Side-chain replacements in a minibinder against a Mucilaginibacter MmcQ/YjbR protein

The target, an MmcQ/YjbR family DNA-binding protein from an unclassified Mucilaginibacter (possibly one domain of it): MDTVRQIAFSFGDVEETDHFHLRALKANKKIFTTLWQQEQRIMVKLSPTDQSLFHPYDPTIFFPVPNKWGLQGCTFVDLTKVRKDMLRDVIFLAHERAFLKKEK

The starting 80-residue binder: QQQHEEEEEISAEERAEFEKILRKQIERVKKRKMSGGKRRRIALRIARIIVRLFLHKNGNPKLEEEIEKIAEKVVEEILQ

Structure prediction before any mutation:
Amino acid sequence: MDTVRQIAFSFGDVEETDHFHLRALKANKKIFTTLWQQEQRIMVKLSPTDQSLFHPYDPTIFFPVPNKWGLQGCTFVDLTKVRKDMLRDVIFLAHERAFLKKEK
Amino acid sequence: QQQHEEEEEISAEERAEFEKILRKQIERVKKRKMSGGKRRRIALRIARIIVRLFLHKNGNPKLEEEIEKIAEKVVEEILQ
Repeated sequence: MDTVRQIAFSFGDVEETDHFHLRALKANKKIFTTLWQQEQRIMVKLSPTDQSLFHPYDPTIFFPVPNKWGLQGCTFVDLTKVRKDMLRDVIFLAHERAFLKKEK
Repeated sequence: QQQHEEEEEISAEERAEFEKILRKQIERVKKRKMSGGKRRRIALRIARIIVRLFLHKNGNPKLEEEIEKIAEKVVEEILQ
């Protein structure tokens, strides 16, 4: 989890907080990542478009949350398999999404 | 001689989808309130991410460079 924190905090304007039973990363007052330490994964809040880019890359690494949030772009990332450059990219996009106004 | 355009990397349909996705993502950045310099840097980073993910299946570094140039032109067009 320390690598996830290092990456996220390098982007700026990030704080860590509690979210139910998990730790979460917040930017612009919005949670963009939750830390699933027991599962060795994170959840990142992506748009459906961004999810459609990462999922085909490796569906065992990047896969939708298995509920309606997954249909809206919430994506698990398997930290045991993901390369650091891809981890940085997916966290970057989730962080950038936190600063979007309602655009749809 | 169009028989291997798909083997050379992408079909016209795939390229159209790529440009659609890229434009959508850069419009997202354009709406953020930030300095023009910062906006451009973020947009170019997003564009490079999209190019790598889009071309991952093909693995052709020369194609990647060419598509990055196209993506950079799209970024400049949108952000002006």

The site was a largely helical face of the target, where hydrophobic Leu53, Phe54, Tyr57, Phe92 and Leu93 lay among acidic Asp50, Asp85, Asp89 and Glu96. The binder's second helix covered the hydrophobic part with Ile46, Ile49, Ile50 and its own Leu53, while its first helix and the following loop reached the target's Thr49, Glu96 and Leu100.

All structures and binding effects here, however plausible, were predicted rather than measured. Each candidate was made from the baseline, meaning the best design so far, and compared with it.

With R28N/K31G/I49V/I50V, predicted affinity was lower. No reliable binding pose emerged, so the new contacts were unknown. The binder's Ile49 had rested against the target's Asp89, Phe92 and Leu93, and its Ile50 against the target's Leu53. Valine is one carbon shorter and may have left gaps there, but the valines could not be separated from the other replacements.

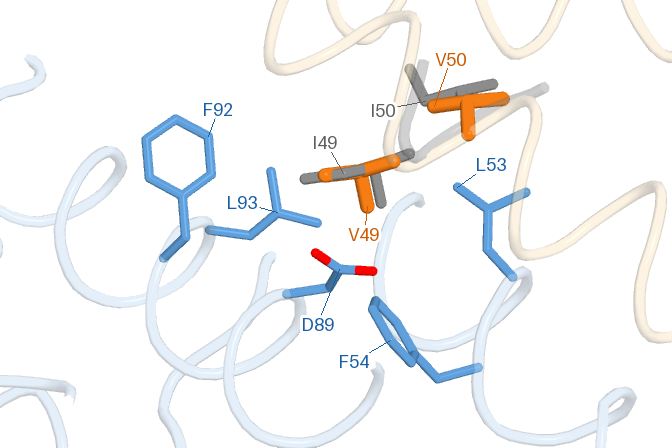
I49V and I50V near the target's Leu53, Phe92 and Leu93, with old side chains in gray, new ones in orange and target residues in blue. Only one of the repeated predictions is pictured each time, with dashes for its possible hydrogen bonds; the text follows the consensus of the predictions, so the two can differ.

Q25E/R28N/I46L/R52I was expected to reduce affinity. Its placement on the target was uncertain. Glu25 put a negative charge where the binder had grazed the target's Asp50, and Ile52 could not keep the binder's salt bridge to the target's Asp89. Either might have hurt, as might reshaping binder position 46, which had touched the target's Phe92 and Leu93.

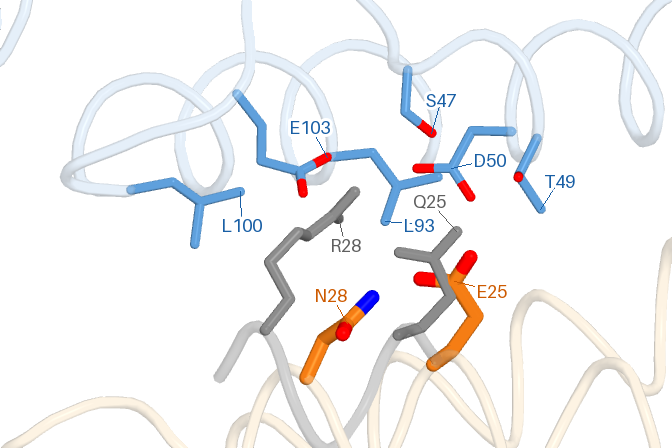
R28N and Q25E with the target's Thr49, Asp50, Leu100 and Glu103.

I42V/R45Q left predicted affinity about the same. The binder's Val42 still touched the target's Glu96, and its Gln45 still lay against the target's Phe92. Losing the arginine removed a positive charge from beside the target's Arg88, yet the pair brought no gain, so the baseline stayed.

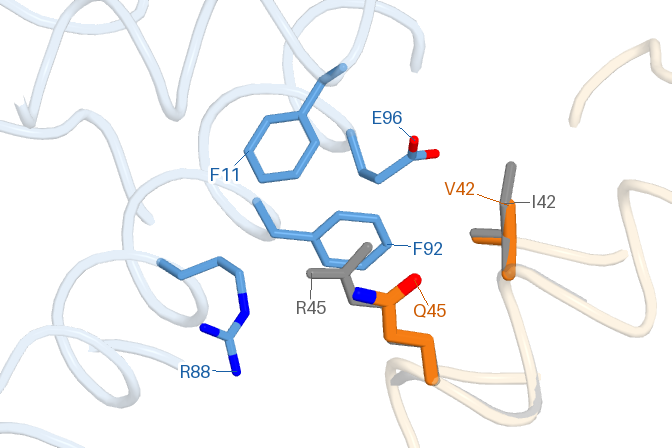
R45Q and I42V with the target's Arg88, Phe92 and Glu96.

Predicted affinity was much lower for R28N/R32Y/I42H/I49R. The model found no convincing complex. Tyrosine could not reproduce the salt bridge from the binder's Arg32 to the target's Glu96, and Arg49 introduced a charge where isoleucine had met the target's Phe92 and Leu93. Both were plausible costs, though neither was tested alone.

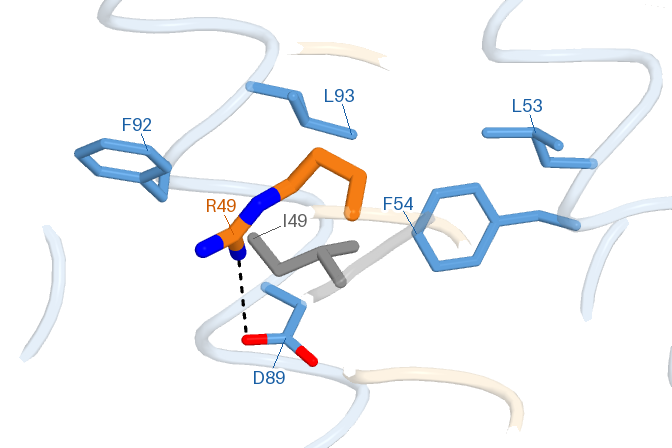
I49R with the target's Phe54, Asp89, Phe92 and Leu93.

Q25A/R45F/I49V/H56F was expected to reduce affinity sharply. Again the pose was unresolved. The binder's Arg45 had lain on the target's Phe92 and its His56 on the target's Tyr57, so phenylalanines might have seemed natural partners. Rigid rings need room and a suitable angle, however, and this candidate also shortened the binder's central Ile49.

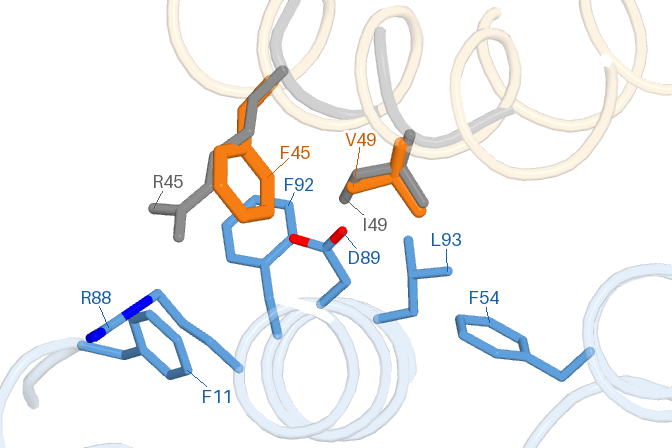
R45F and I49V, overlaid on the baseline pose, with the target's Arg88, Phe92 and Leu93.

For K24W/R32K/I42M/R52M, predicted affinity fell a long way. There was no dependable pose to inspect. The binder lost Lys24, which had hydrogen-bonded to the target's Thr49, and Arg52, which had paired with the target's Asp89. Lys32 kept a positive charge but lacked arginine's flat, multipronged head, which may have mattered at the target's Glu96 and Phe99.

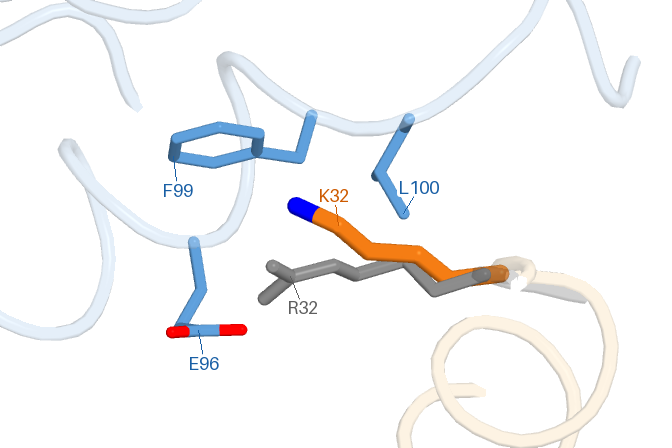
R32K, overlaid on the baseline pose, with the target's Glu96, Phe99 and Leu100.

Q3N/E7S/A12P/R28E was expected to leave affinity essentially unchanged. Binder positions 3, 7 and 12 had no lasting contact before or after. The binder's Arg28 had lain against the target's Leu100 and Glu103, whereas Glu28 only brushed Leu100. Even a charge reversal seemed tolerable at this edge, but it was not kept.

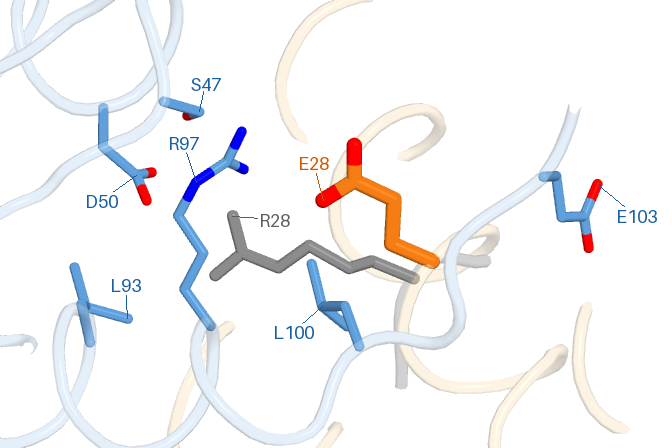
R28E with the target's Arg97, Leu100 and Glu103.

I42R/I49N gave a far lower predicted affinity. It could not be placed on the target with confidence. An arginine at binder position 42 might in principle have paired with the target's Glu96, but Asn49 put a short polar amide where isoleucine had covered the target's Phe92 and Leu93. Lost hydrophobic packing was a reasonable suspect, since every candidate that altered Ile49 had fared worse, always alongside other replacements.

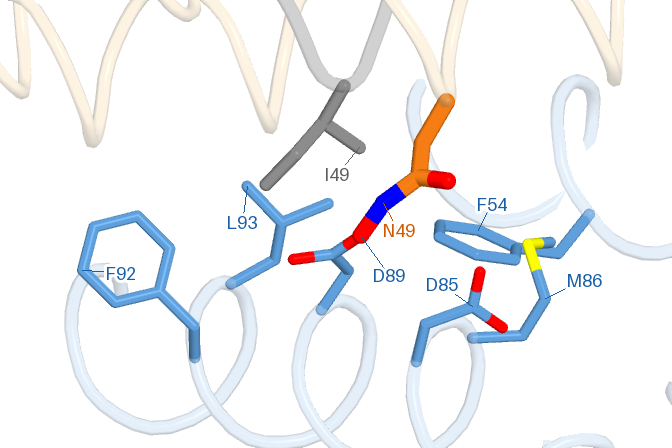
I49N with the target's Asp89, Phe92 and Leu93.

V51I made no real difference to predicted affinity. Neither side chain at this binder position held a contact with the target. A hydrogen bond appeared between the binder's His56 and the backbone of the target's Tyr57, without an accompanying benefit.

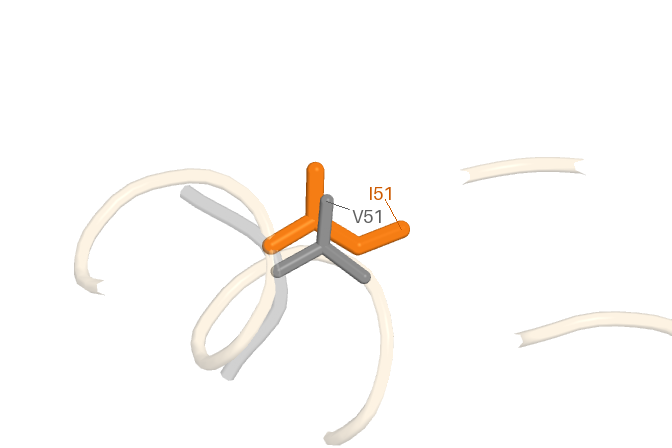
V51I, with no target residue near enough to be drawn.

G37A/L53P/K57I/I67M was expected to enhance affinity, and it became the baseline. The binder's Lys57 had made no stable contact, but Ile57 settled against the target's Leu53 and Pro56, extending the hydrophobic interface. The binder's Pro53 kept the leucine's contacts with the target's Leu53, Phe54 and Tyr57 while giving up Met86. The binder's Ile49 also reached the target's Phe54, although its Ile46 left Phe92.

Proline usually disturbs a helix, but here its compact ring may have allowed a close fit. Binder positions 37 and 67 stayed out of the interface. The gain belonged to the set as a whole, and all four replacements were carried forward.

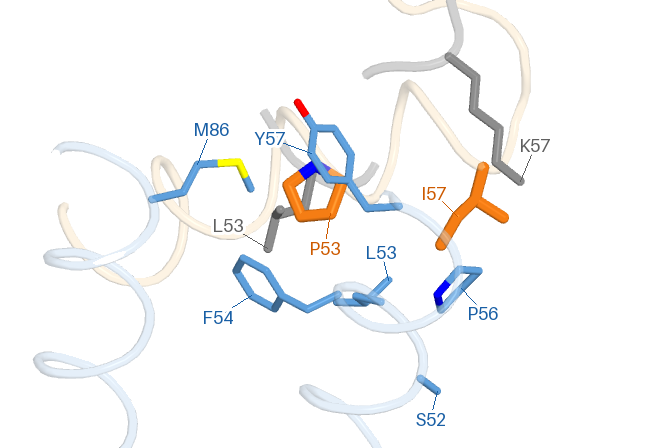
L53P and K57I with the target's Leu53, Phe54, Pro56 and Tyr57.

Predicted affinity dropped steeply with R28H/R45F/F54M/I57V. No trustworthy pose was obtained. Val57 shortened the binder side chain that had just reached the target's Leu53 and Pro56, and Phe45 again put a ring where the binder had met the target's Phe92. Both candidates carrying R45F had done very poorly, but neither isolated it.

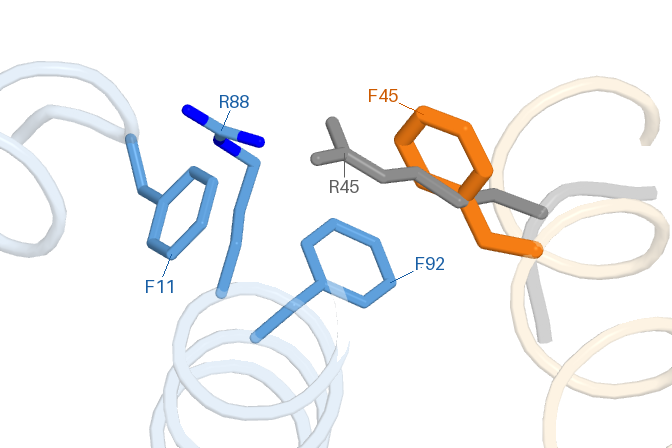
R45F, overlaid on the baseline pose, with the target's Phe11, Arg88 and Phe92.

R28Y/I42L/R52K/F54K was expected to reduce affinity greatly. Several contacts nevertheless looked attractive: the binder's Tyr28 lay on the target's Glu96 and Leu100, its Leu42 added Phe92, and its Lys52 formed salt bridges with Asp85 and Asp89. In this baseline, the binder's Arg52 had paired with the target's Asp85 and leaned on Tyr57.

Meanwhile the binder's Ile49 lost the target's Phe54, and its Ile57 shifted from the target's Leu53 to Tyr57. Lysine at binder position 54 only skimmed the target's Leu53, as phenylalanine had. Disturbed central packing may have outweighed the additions, though the contacts did not fully explain so large a loss.

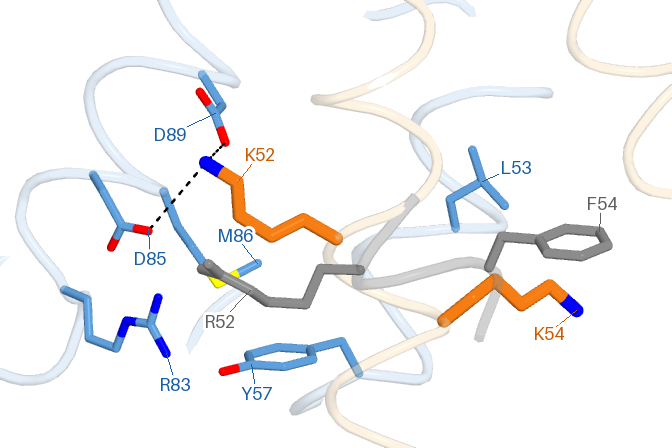
R52K and F54K with the target's Leu53, Tyr57, Asp85 and Asp89.

With Q25K, predicted affinity was higher. The binder's Gln25 had by then been touching the target's Thr49 and hydrogen-bonding to Asp50, and Lys25 formed a salt bridge with that aspartate instead. As this was the only replacement, the gain could be assigned to it, most likely through charge pairing. That reading also fitted the poorer results of the mixed candidates with glutamate or alanine here. Lys25 joined the baseline.

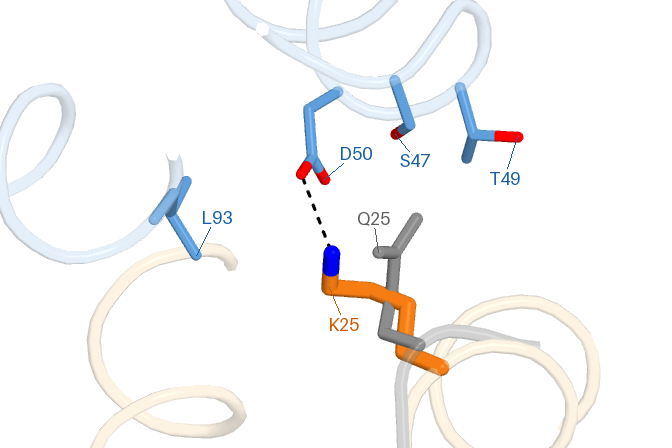
Q25K with the target's Ser47, Thr49 and Asp50.

I50M/F54V lowered predicted affinity substantially. The binder's Ile50 had sat firmly on the target's Leu53, whereas Met50 made only glancing contacts with the target's Asp50, Leu53, Phe54 and Leu93. The binder's Val54 did pack against the target's Leu53, but its Ile57 lost the target's Leu53 and Pro56, and its Pro53 lost Tyr57. Both replacements were hydrophobic, which suggested that shape mattered as much as greasiness.

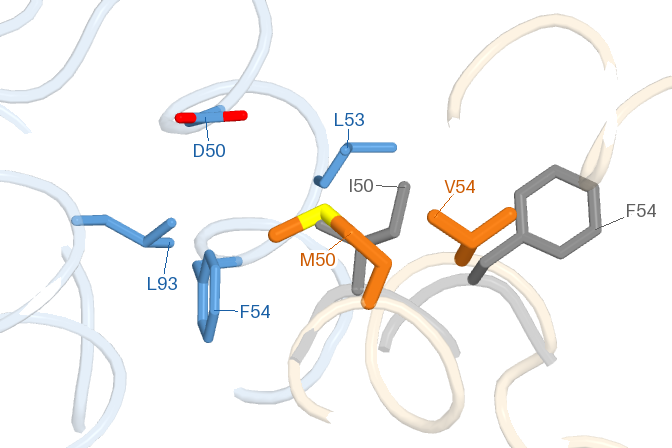
I50M and F54V with the target's Asp50, Leu53, Phe54 and Leu93.

P53N was expected to reduce affinity by a wide margin. The binder's Asn53 still met the target's Leu53 and Phe54 but no longer Tyr57. The binder's Arg52 also lost that tyrosine, and its Ile50 came off the target's Leu53. New packing by the binder's Ile21 and Ile46 did not compensate. Since leucine and proline had both been accommodated, this single replacement suggested that the patch preferred a nonpolar partner, though a change in backbone shape could have contributed.

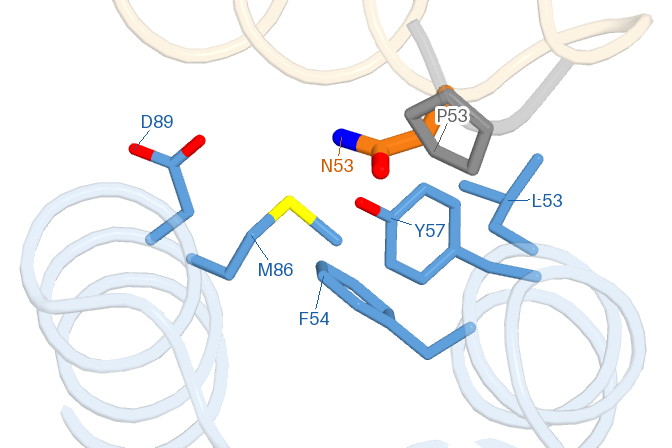
P53N with the target's Leu53, Phe54 and Tyr57.

For R28E alone, predicted affinity held roughly steady. The binder's Arg28 had a salt bridge with the target's Glu103 and a hydrogen bond to the backbone of Lys101, but also sat near the like charge of Arg97. Glu28 kept only packing on the target's Leu100. The arginine's polar contacts apparently added little on balance, which made position 28 a doubtful explanation for the earlier losses. The baseline kept Arg28.

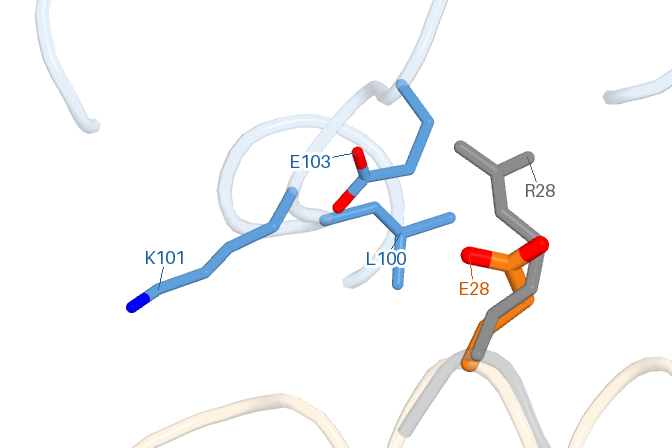
R28E with the target's Leu100, Lys101 and Glu103.

K24Y/R28L/I42E/P53S had a much lower predicted affinity. Its binding mode remained undetermined. Ser53 put another small polar group where the binder had covered the target's Leu53, Phe54 and Tyr57, echoing P53N. Glu42 also placed an acid where the binder had touched the target's Glu96, so repulsion may have added to the loss.

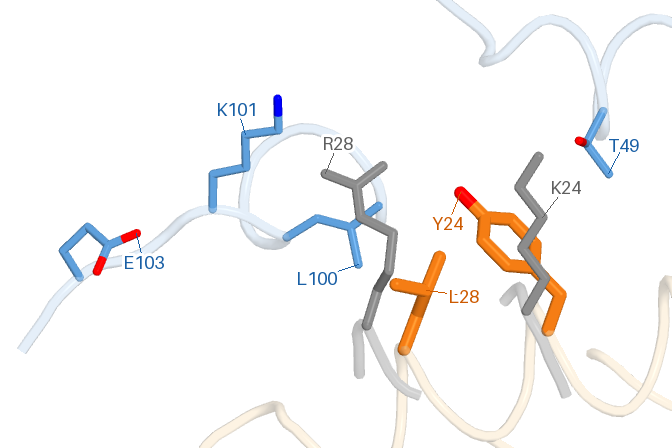
R28L and K24Y with the target's Thr49, Leu100 and Glu103.

E14Q/E64K was not expected to shift affinity appreciably. Neither binder position engaged the target before or after, and making the binder more positive at these spots offered no evident advantage.

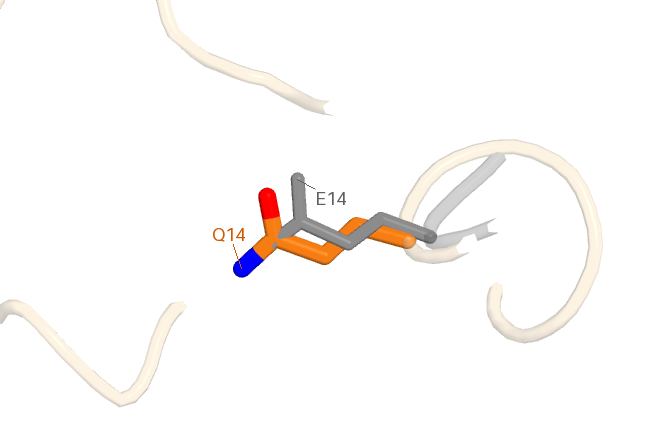
E14Q, with no target residue within drawing range.

Predicted affinity rose with V29L/M34L, and both replacements were kept. The binder's Val29 had lightly touched the target's Leu100, and the longer Leu29 brushed Glu96 as well. Position 34 in the binder's loop made no persistent contact in either form. These small differences did not explain the gain. Leucine favors helices more than valine does, so a steadier first helix was one possibility.

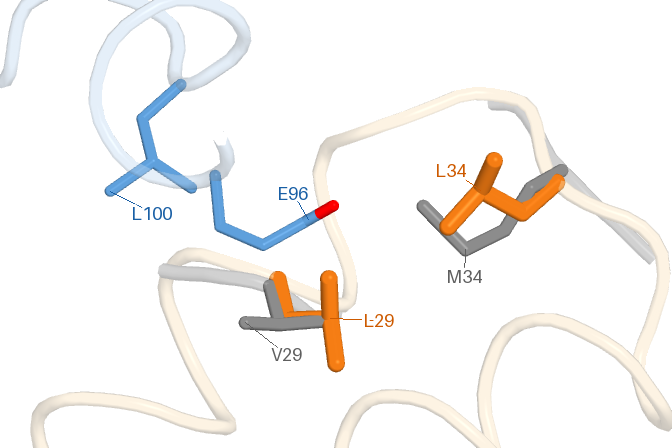
V29L and M34L with the target's Glu96 and Leu100.

That candidate was the best overall. It carried Q25K/V29L/M34L/G37A/L53P/K57I/I67M, with a confidently modelled interface and a predicted affinity far above that of the start.

Its sequence: QQQHEEEEEISAEERAEFEKILRKKIERLKKRKLSGAKRRRIALRIARIIVRPFLHINGNPKLEEEMEKIAEKVVEEILQ

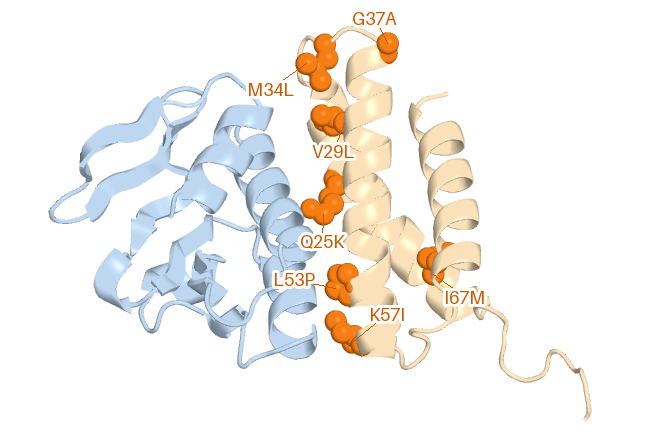
The whole final complex, with the target in pale blue, the binder in pale orange and side chains that differ from the start as orange spheres.

Taken together, the predictions favored a closely fitted nonpolar strip on the binder's second helix. Ile46 and Ile49 covered the target's Leu93, with Ile49 also reaching Phe54 and Phe92, while Ile50, Pro53 and Ile57 covered the target's Leu53 and the neighboring Phe54, Pro56 and Tyr57. Around that strip they favored positive side chains facing acids, most clearly the binder's Lys25 at the target's Asp50. The binder's Arg32 at the target's Glu96 and Arg52 at Asp85 followed the same pattern, but were never replaced alone.

The clearest thing to avoid was a small polar residue at binder position 53. Candidates that replaced the binder's Ile49, Ile50 or Phe54, or put phenylalanine at 45, were also disfavored, though always with several replacements at once. Binder position 28 tolerated glutamate, and positions 42 and 45 tolerated valine and glutamine together. New polar contacts were not enough to improve predicted affinity when the hydrophobic center lost its fit.